A phenylalanine at the very start of the chain marks one end of the binding site on fimbrial protein Q from Moraxella bovis. From there the site follows a long, largely hydrophobic helix to a patch of tyrosines and charged residues.

The target sequence: FTLIELMIVIAIIGILAAIALPAYQDYISKSQTTRVVGELAAGKTAVDAALFEGKTPKLGKAANDTEEDIGLTTTGGTARSNLMSSVNIGGGAFATGAGTLEATLGNRANKDIAGAVITQSRDAEGVWTCTINGSAAPGWKSKFVPTGCKE

The starting minibinder, of 81 residues: SSEEDKRELRRLAREAVYLTAILLKWKGEDPREFLRLFAGVPGELKEPVTDDVVPRALDRAFEVMEEMIALTIKIIAEELQ

The two are predicted to dock like this:
């Protein structure tokens, strides 16, 4: 081995490491964002089912004749997912059929995405749209937005 | 033997260049200049880089780096003898 050949080998190791480590973090961030969007999909189904039964969708509330727990939180209100710091119902809370499910990324989520808010919005006709607001997430990149959602 | 170790290190280095090009393209950068400088191969990667390739490329990248470091240390230690 010449000195030059050894220096080239070390340079290749260094370049691969410099590219692979950030790429790993970005892959984790995208994968976790996608997973939370998938976890909210069960909530969308539960909301639709509750509304078909004439019940109000709720988080962490014991079921009764007029209310249905959609299953995204414990009875204490803690998000069941280890990738969410909170889950909230908003946007009129489905009183007219329209409303929102909001998940805030956190808990064990990658720090780059912690604080991003994923919103599933339902209109009065039952059409769902997905939006993501990453402005509170310190390392947010638009590439983390999964197919089917918009910023 | 030392010659077998050097041959394997060169093989791993070529693989490392290829893995770097995959990751550059997934990052949204053009790998052609990197490939030209380190592999002597013009053009870009033949296949598109999709999200499903990335975890395998990353796992392999960390393995290759570990093996290259170990062989480099071994070769240096043998040449100091």
């Amino acid at each position: 081995f010449t000195l030059i050949e050894l220096m080239i080998v070390i340079a290749i190791i260094g370049i691969l490491a410099a590219i692979a480590l950030p790429a790993y973090q970005d892959y984790i961030s995208k994968s976790q964002t996608t997973r939370v969007v998938g976890e909210l999909a069960a909530g969308k189904t539960a909301v639709d089912a509750a509304l078909f039964e004439g019940k109000t969708p709720k988080l962490g509330k014991a079921a009764n004749d007029t209310e249905e727990d959609i299953g995204l939180t414990t009875t204490g209100g803690t998000a069941r997912s280890n990738l969410m710091s909170s889950v909230n119902i908003g946007g009129g809370a489905f009183a007219t059929g329209a409303g929102t499910l909001e998940a805030t990324l956190g808990n064990r989520a990658n720090k780059d995405i912690a604080g991003a808010v994923i919103t599933q919005s339902r209109d009065a006709e039952g059409v769902w749209t997905c939006t993501i607001n990453g402005s509170a997430a310190p390392g947010w990149k638009s590439k983390f937005v999964p197919t089917g959602c918009k910023e | 033997s030392s010659e077998e170790d050097k041959r394997e290190l060169r093989r791993l280095a070529r693989e490392a260049v290829y893995l770097t090009a995959i990751l550059l393209k997934w990052k949204g950068e053009d790998p052609r200049e990197f490939l030209r400088l380190f592999a002597g191969v013009p053009g870009e990667l033949k296949e598109p880089v999709t999200d499903d390739v990335v975890p395998r490329a990353l796992d392999r990248a960390f393995e290759v780096m570990e093996e290259m470091i170990a062989l480099t240390i071994k070769i240096i230690a043998e040449e100091l003898q």

All structures and effects on binding here are computed, and none has been tested experimentally. Each design makes a few swaps in the baseline, the best binder so far. Residues belong to the binder unless marked as the target's.

With serine in place of Met65 and threonine in place of Glu79, predicted affinity is essentially unchanged, and the baseline stays. On helix 3, methionine lies against target Leu16 and Ala17, whereas serine only grazes the leucine. Threonine gives up a marginal contact with target Phe1. New contacts elsewhere may compensate.

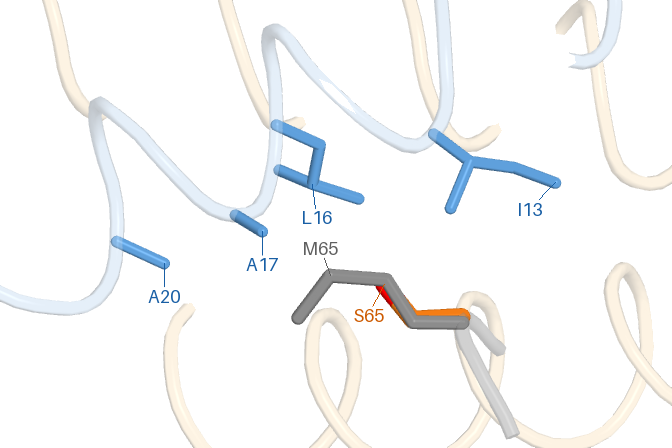
Serine (orange) in place of Met65 (gray), with target Ile13, Leu16, Ala17 and Ala20 in blue. Here and below, any dashes link polar atoms that lie close in one sampled model; a bond that most other predictions lack is treated as absent in the text.

Arginine in place of Ala13 and glutamine in place of Lys27, both on helix 1, make the modelled interaction stronger. Arginine reaches target Val9 and Ile12, while glutamine meets target Ala23 and hydrogen-bonds to target Asp26 and Lys143. Removing a positive charge near that lysine plausibly helps. This design becomes the baseline.

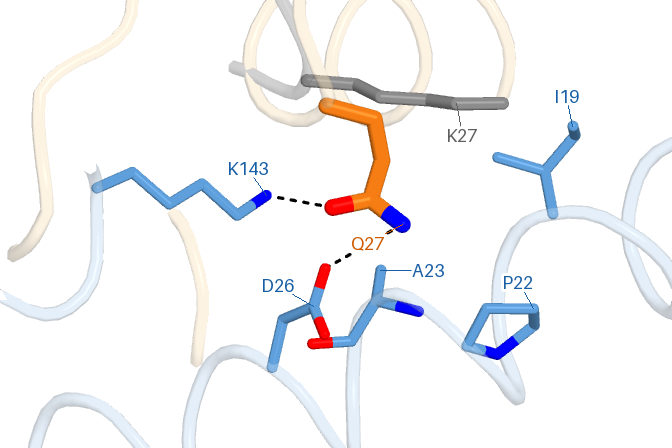
Glutamine in place of Lys27, near target Ala23, Asp26 and Lys143.

With methionine in place of both Thr20 and Leu23, and arginine in place of Pro55, predicted affinity rises. Met20 settles against target Ile15, Leu16 and Ile19, which threonine only brushes. Met23 adds target Ile19 and Ala23, and Arg55 keeps proline's contact with target Tyr27. Fuller hydrophobic coverage may contribute, and all three swaps carry forward.

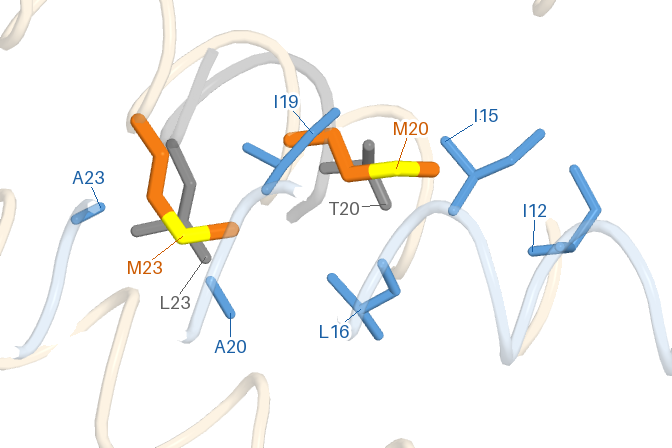
Methionine in place of Thr20 and Leu23, near target Ile15, Leu16, Ile19 and Ala23.

For isoleucine in place of Met23 and glycine in place of Leu37, the predicted effect is slightly positive. Isoleucine keeps target Ile19 and Ala20 but releases target Ala23, and loop position 37 has no lasting contact either way. The benefit may be indirect, since Met20 and Phe38 gain target Ile12. Both swaps join the baseline.

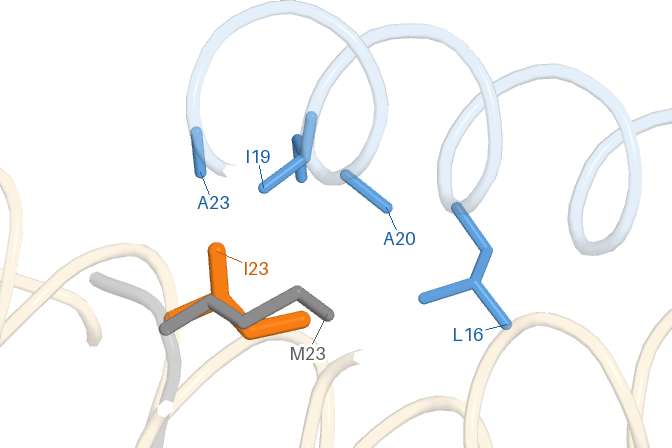
Isoleucine in place of Met23, near target Ile19, Ala20 and Ala23.

Glutamine in place of Asp51 and glutamate in place of Phe62 make the modelled interaction weaker. Glutamine trades a salt bridge with target Lys30 for a hydrogen bond to target Ser31. Glutamate loses the ring's contacts with target Ala20, Leu21 and Tyr24, a surface probably ill suited to charge.

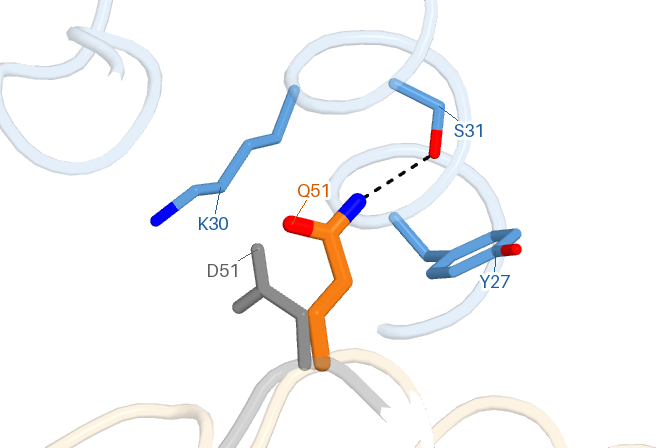
Glutamine in place of Asp51, near target Tyr27, Lys30 and Ser31.

With arginine in place of Phe62 and tyrosine in place of Val64, predicted affinity falls. Tyrosine rests on target Ile12 and Leu16, but arginine, like glutamate, abandons the patch around target Leu21. That opposite charges fare alike suggests the missing ring matters, although neither design isolates it.

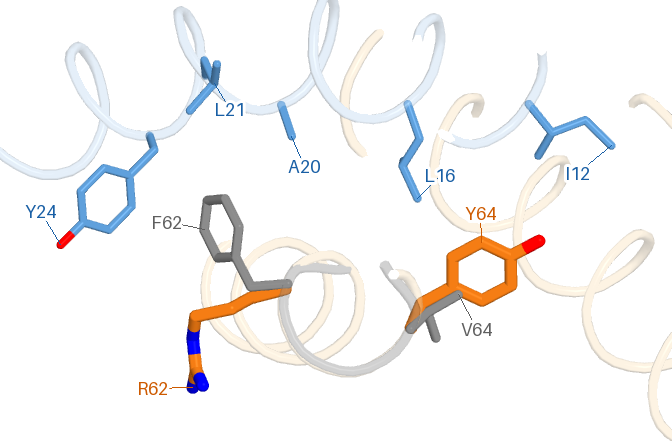
Arginine in place of Phe62 and tyrosine in place of Val64, near target Ile12, Leu16, Leu21 and Tyr24.

Alanine in place of Arg13 and glutamate in place of Gln27 leave predicted affinity about level. Alanine gives up most contact with target Ile8 and Ile12. Glutamate forms a salt bridge with target Lys143 but sits near the like-charged target Asp26. The earlier gain may therefore owe more to removing Lys27 than to adding Arg13.

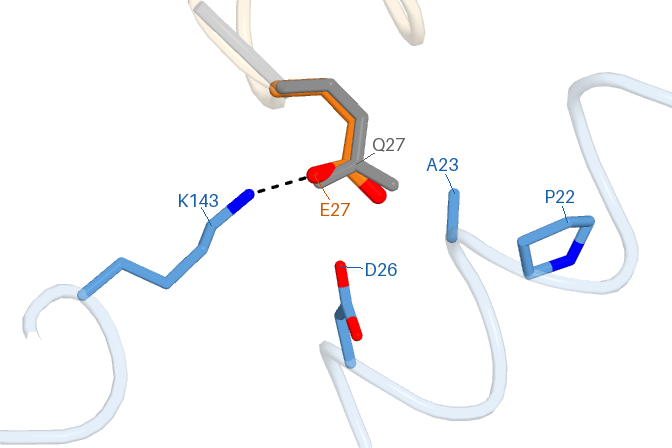
Glutamate in place of Gln27, near target Asp26 and Lys143.

For asparagine in place of Lys6 and isoleucine in place of Leu58, the predicted effect is neutral. Asparagine still meets target Phe1. Isoleucine loses target Ala20 but holds target Ala23 and Tyr24, apparently enough for this hydrophobic position. Neither swap is kept.

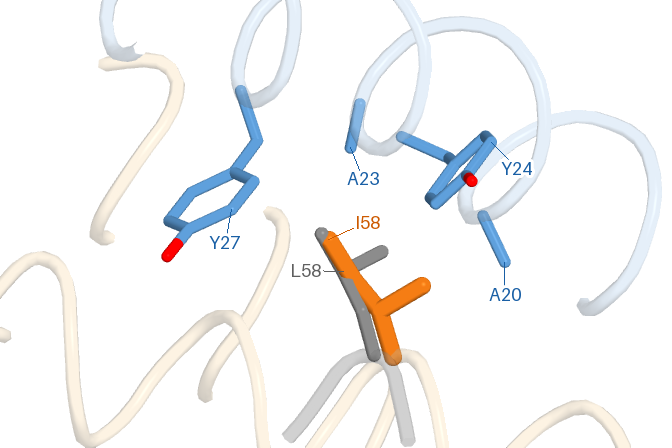
Isoleucine in place of Leu58, near target Ala20, Ala23 and Tyr24.

With isoleucine in place of both Trp26 and Asp51, and phenylalanine in place of Val54, predicted affinity falls sharply. Tryptophan's broad ring spans target Asp26, Tyr27 and Lys143, and Ile26 holds none of them. The salt bridge to target Lys30 and Gln27's hydrogen bonds also vanish. Contacts from Ile51 and Phe54 to target Tyr27 seem a poor substitute.

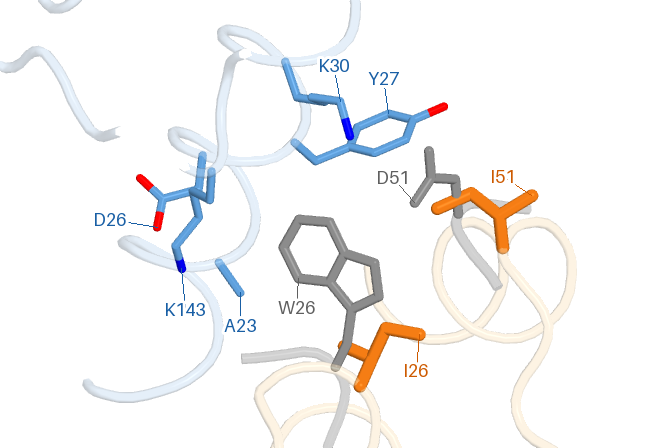
Isoleucine in place of Trp26 and Asp51, near target Asp26, Tyr27, Lys30 and Lys143.

Leucine in place of each of Arg10, Met20 and Phe62 has a negative predicted effect. Leu10 touches target Phe1 but cannot replace the salt bridge to target Glu5. Leu20 loses target Ile12, and Leu62 only skims target Leu21, suggesting that hydrophobicity without the ring's reach is insufficient there.

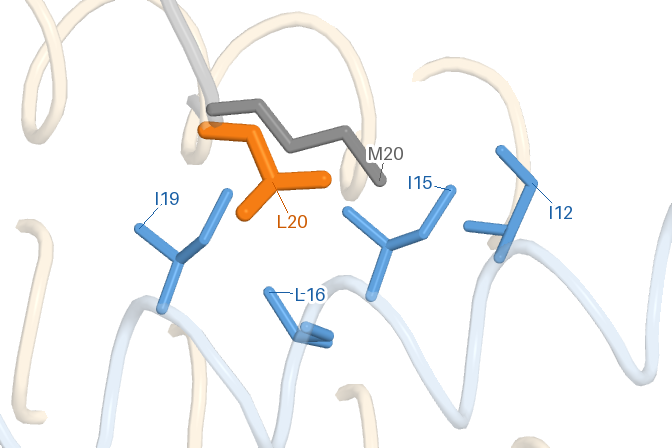
Leucine in place of Met20, near target Ile12, Ile15, Leu16 and Ile19.

Given isoleucine in place of Val17 and phenylalanine in place of Ile75, the modelled interaction hardly changes. Position 17 still only brushes target Ile12, and position 75 still rests on target Phe1. The extra bulk finds no new partner, and the baseline stands.

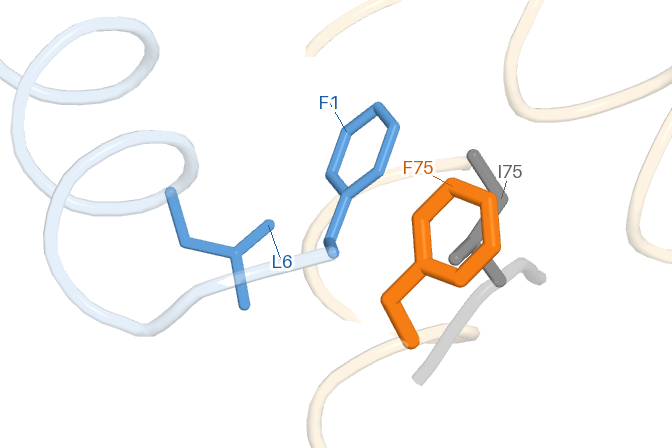
Phenylalanine in place of Ile75, near target Phe1 and Leu6.

With isoleucine in place of Arg55 and aspartate in place of Leu58, the modelled interaction gets much weaker. Isoleucine keeps target Tyr27 and adds target Tyr24. Aspartate loses target Ala23 and sets a charge against target Ala20 and Tyr24. The cost of stripping water from that carboxylate is the likelier cause.

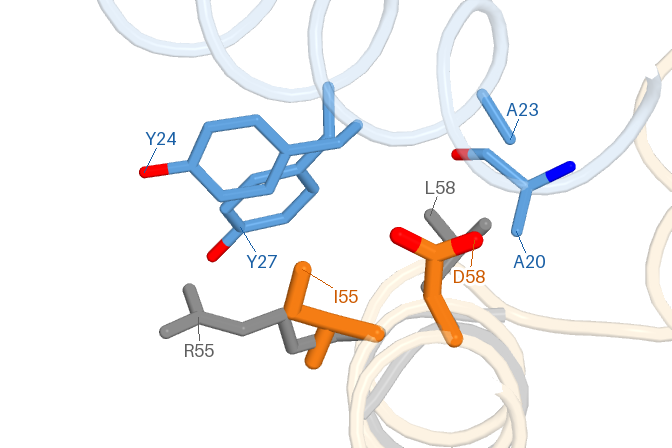
Isoleucine in place of Arg55 and aspartate in place of Leu58, near target Ala20, Tyr24 and Tyr27.

Isoleucine in place of Arg13 and asparagine in place of Arg55 have a slightly negative predicted effect. Arg13 lies along target Ile8 and Ile12, whereas isoleucine scarcely reaches the helix. Asparagine retains target Tyr27. Lost polar links to target Glu5 and Asp26 may matter more, since alanine at position 13 appears tolerated.

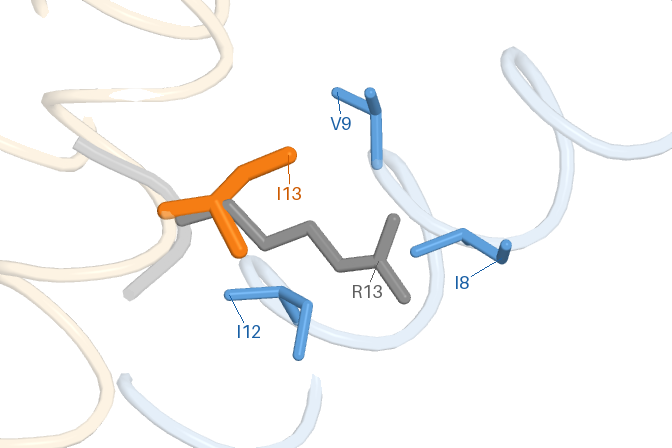
Isoleucine in place of Arg13, near target Ile8, Val9 and Ile12.

When the design has tryptophan in place of Met20 and tyrosine in place of Gln27, predicted affinity falls. Tryptophan loses target Ile12 and Leu16, and tyrosine hydrogen-bonds to target Asp26 but not to target Lys143. Leu24 and Phe38 also lose contacts, so the rings may disturb the surrounding fit.

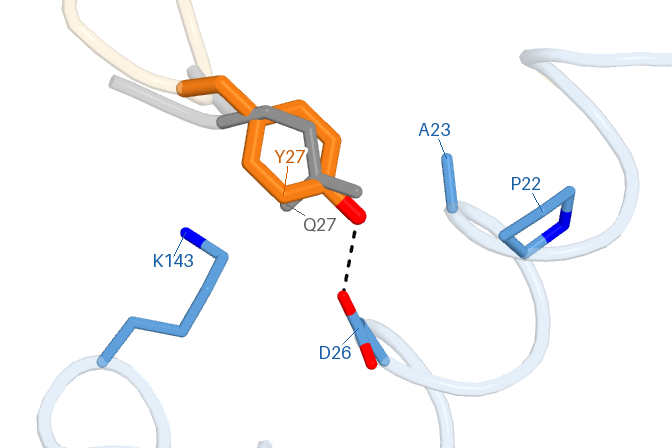
Tyrosine in place of Gln27, near target Ala23, Asp26 and Lys143.

Isoleucine in place of Ala61, with tyrosine in place of Glu79, is expected to reduce affinity greatly. Position 61 still meets target Leu16, while position 79 loses target Phe1. Met20, Ile23 and Leu24 each shed a contact, hinting that the branched isoleucine wedges the helices apart, though the contacts alone do not explain so large a drop.

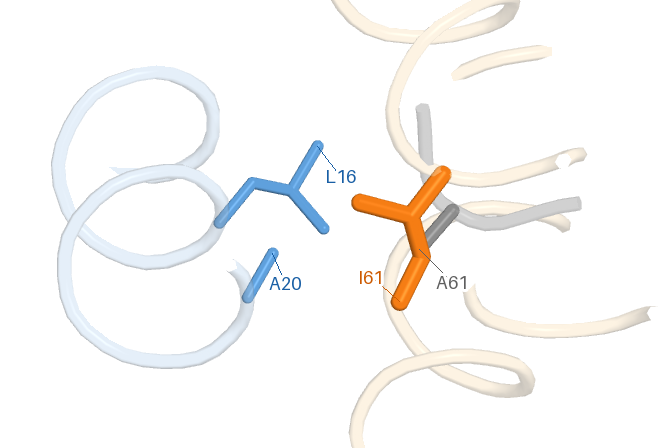
Isoleucine in place of Ala61, near target Leu16 and Ala20.

With glycine in place of Met20 and isoleucine in place of Leu58, predicted affinity holds roughly steady. Glycine surrenders most of methionine's contacts, and isoleucine again loses target Ala20. Val17, Phe34 and Met65 gain contacts nearby and may compensate. Met20 thus looks dispensable, though it stays in the baseline.

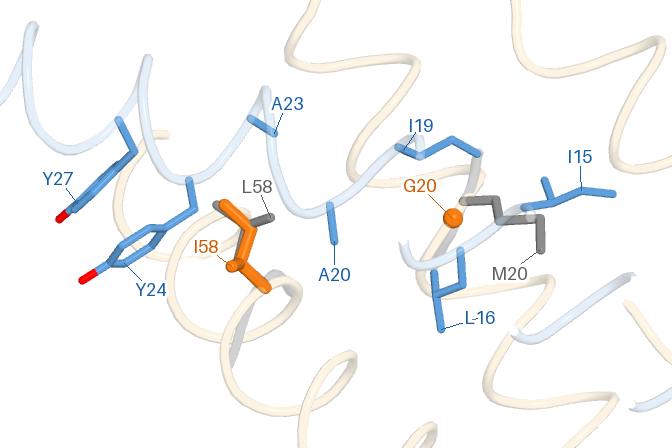
Glycine in place of Met20 and isoleucine in place of Leu58, near target Leu16, Ile19, Ala23 and Tyr24.

Methionine in place of Ile23 and asparagine in place of Gln27 leave the modelled interaction much the same. Methionine picks up target Ala23 as the shorter asparagine lets it go. Asparagine keeps only the hydrogen bond to target Lys143, so the one to target Asp26 may be optional. The baseline remains.

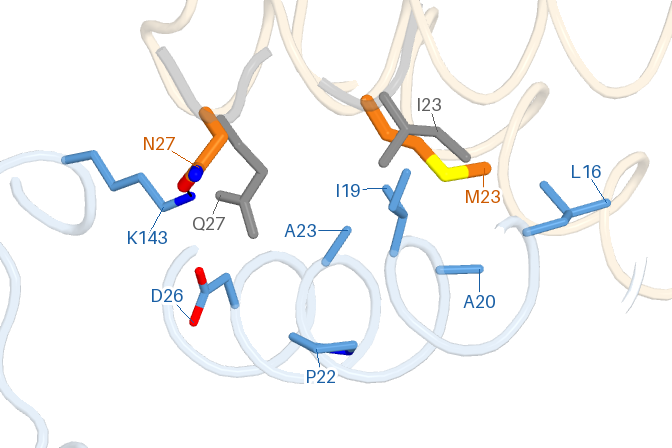
Methionine in place of Ile23 and asparagine in place of Gln27, near target Ala23, Asp26 and Lys143.

For glutamine in place of Ile23 and isoleucine in place of Leu58, the predicted effect is negative. Ile58 makes the same contacts as in two neutral designs, so suspicion falls on glutamine. It touches target Ile19, Ala20 and Ala23, but their side chains offer its amide no hydrogen bonds.

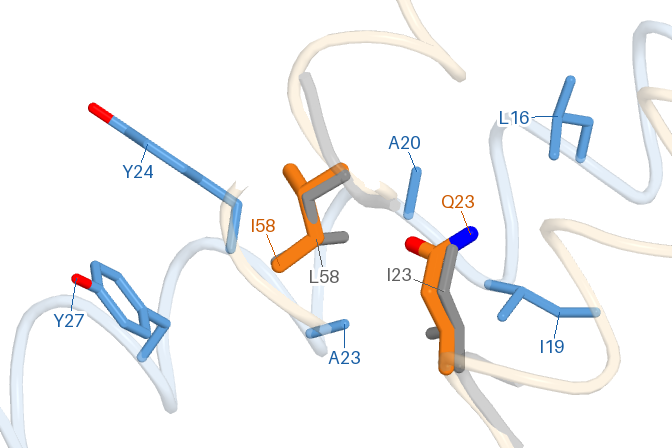
Glutamine in place of Ile23 and isoleucine in place of Leu58, near target Ile19, Ala20, Ala23 and Tyr24.

The best design overall carries Arg13, Met20, Ile23, Gln27, Gly37 and Arg55, and its modelled interaction is far stronger than the starting binder's.

Its sequence: SSEEDKRELRRLRREAVYLMAIILKWQGEDPREFLRGFAGVPGELKEPVTDDVVRRALDRAFEVMEEMIALTIKIIAEELQ

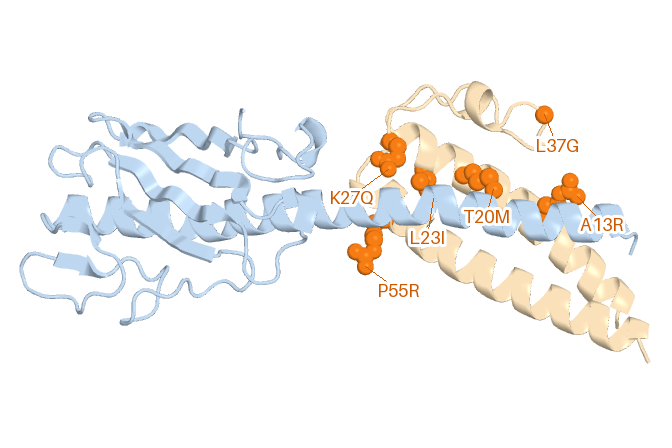
The final complex, with the target pale blue, the binder pale orange and side chains that differ from the start as orange spheres.

Along the target's nonpolar helix, the predictions favor well-fitted hydrophobic side chains: phenylalanine at binder position 62, leucine or isoleucine at 58, isoleucine or methionine at 23, and a small alanine at 61. At the charged end they favor Trp26 against target Tyr27, Asp51 paired with target Lys30, and a hydrogen-bond acceptor at 27 facing target Lys143. Positions 6, 17, 65 and 75 appear more forgiving. Because the swaps come in groups, these preferences are inferences, but they argue against charge at 58 or 62, a polar side chain at 23, lysine at 27, extra bulk at 61, and large rings at 20 and 27 together.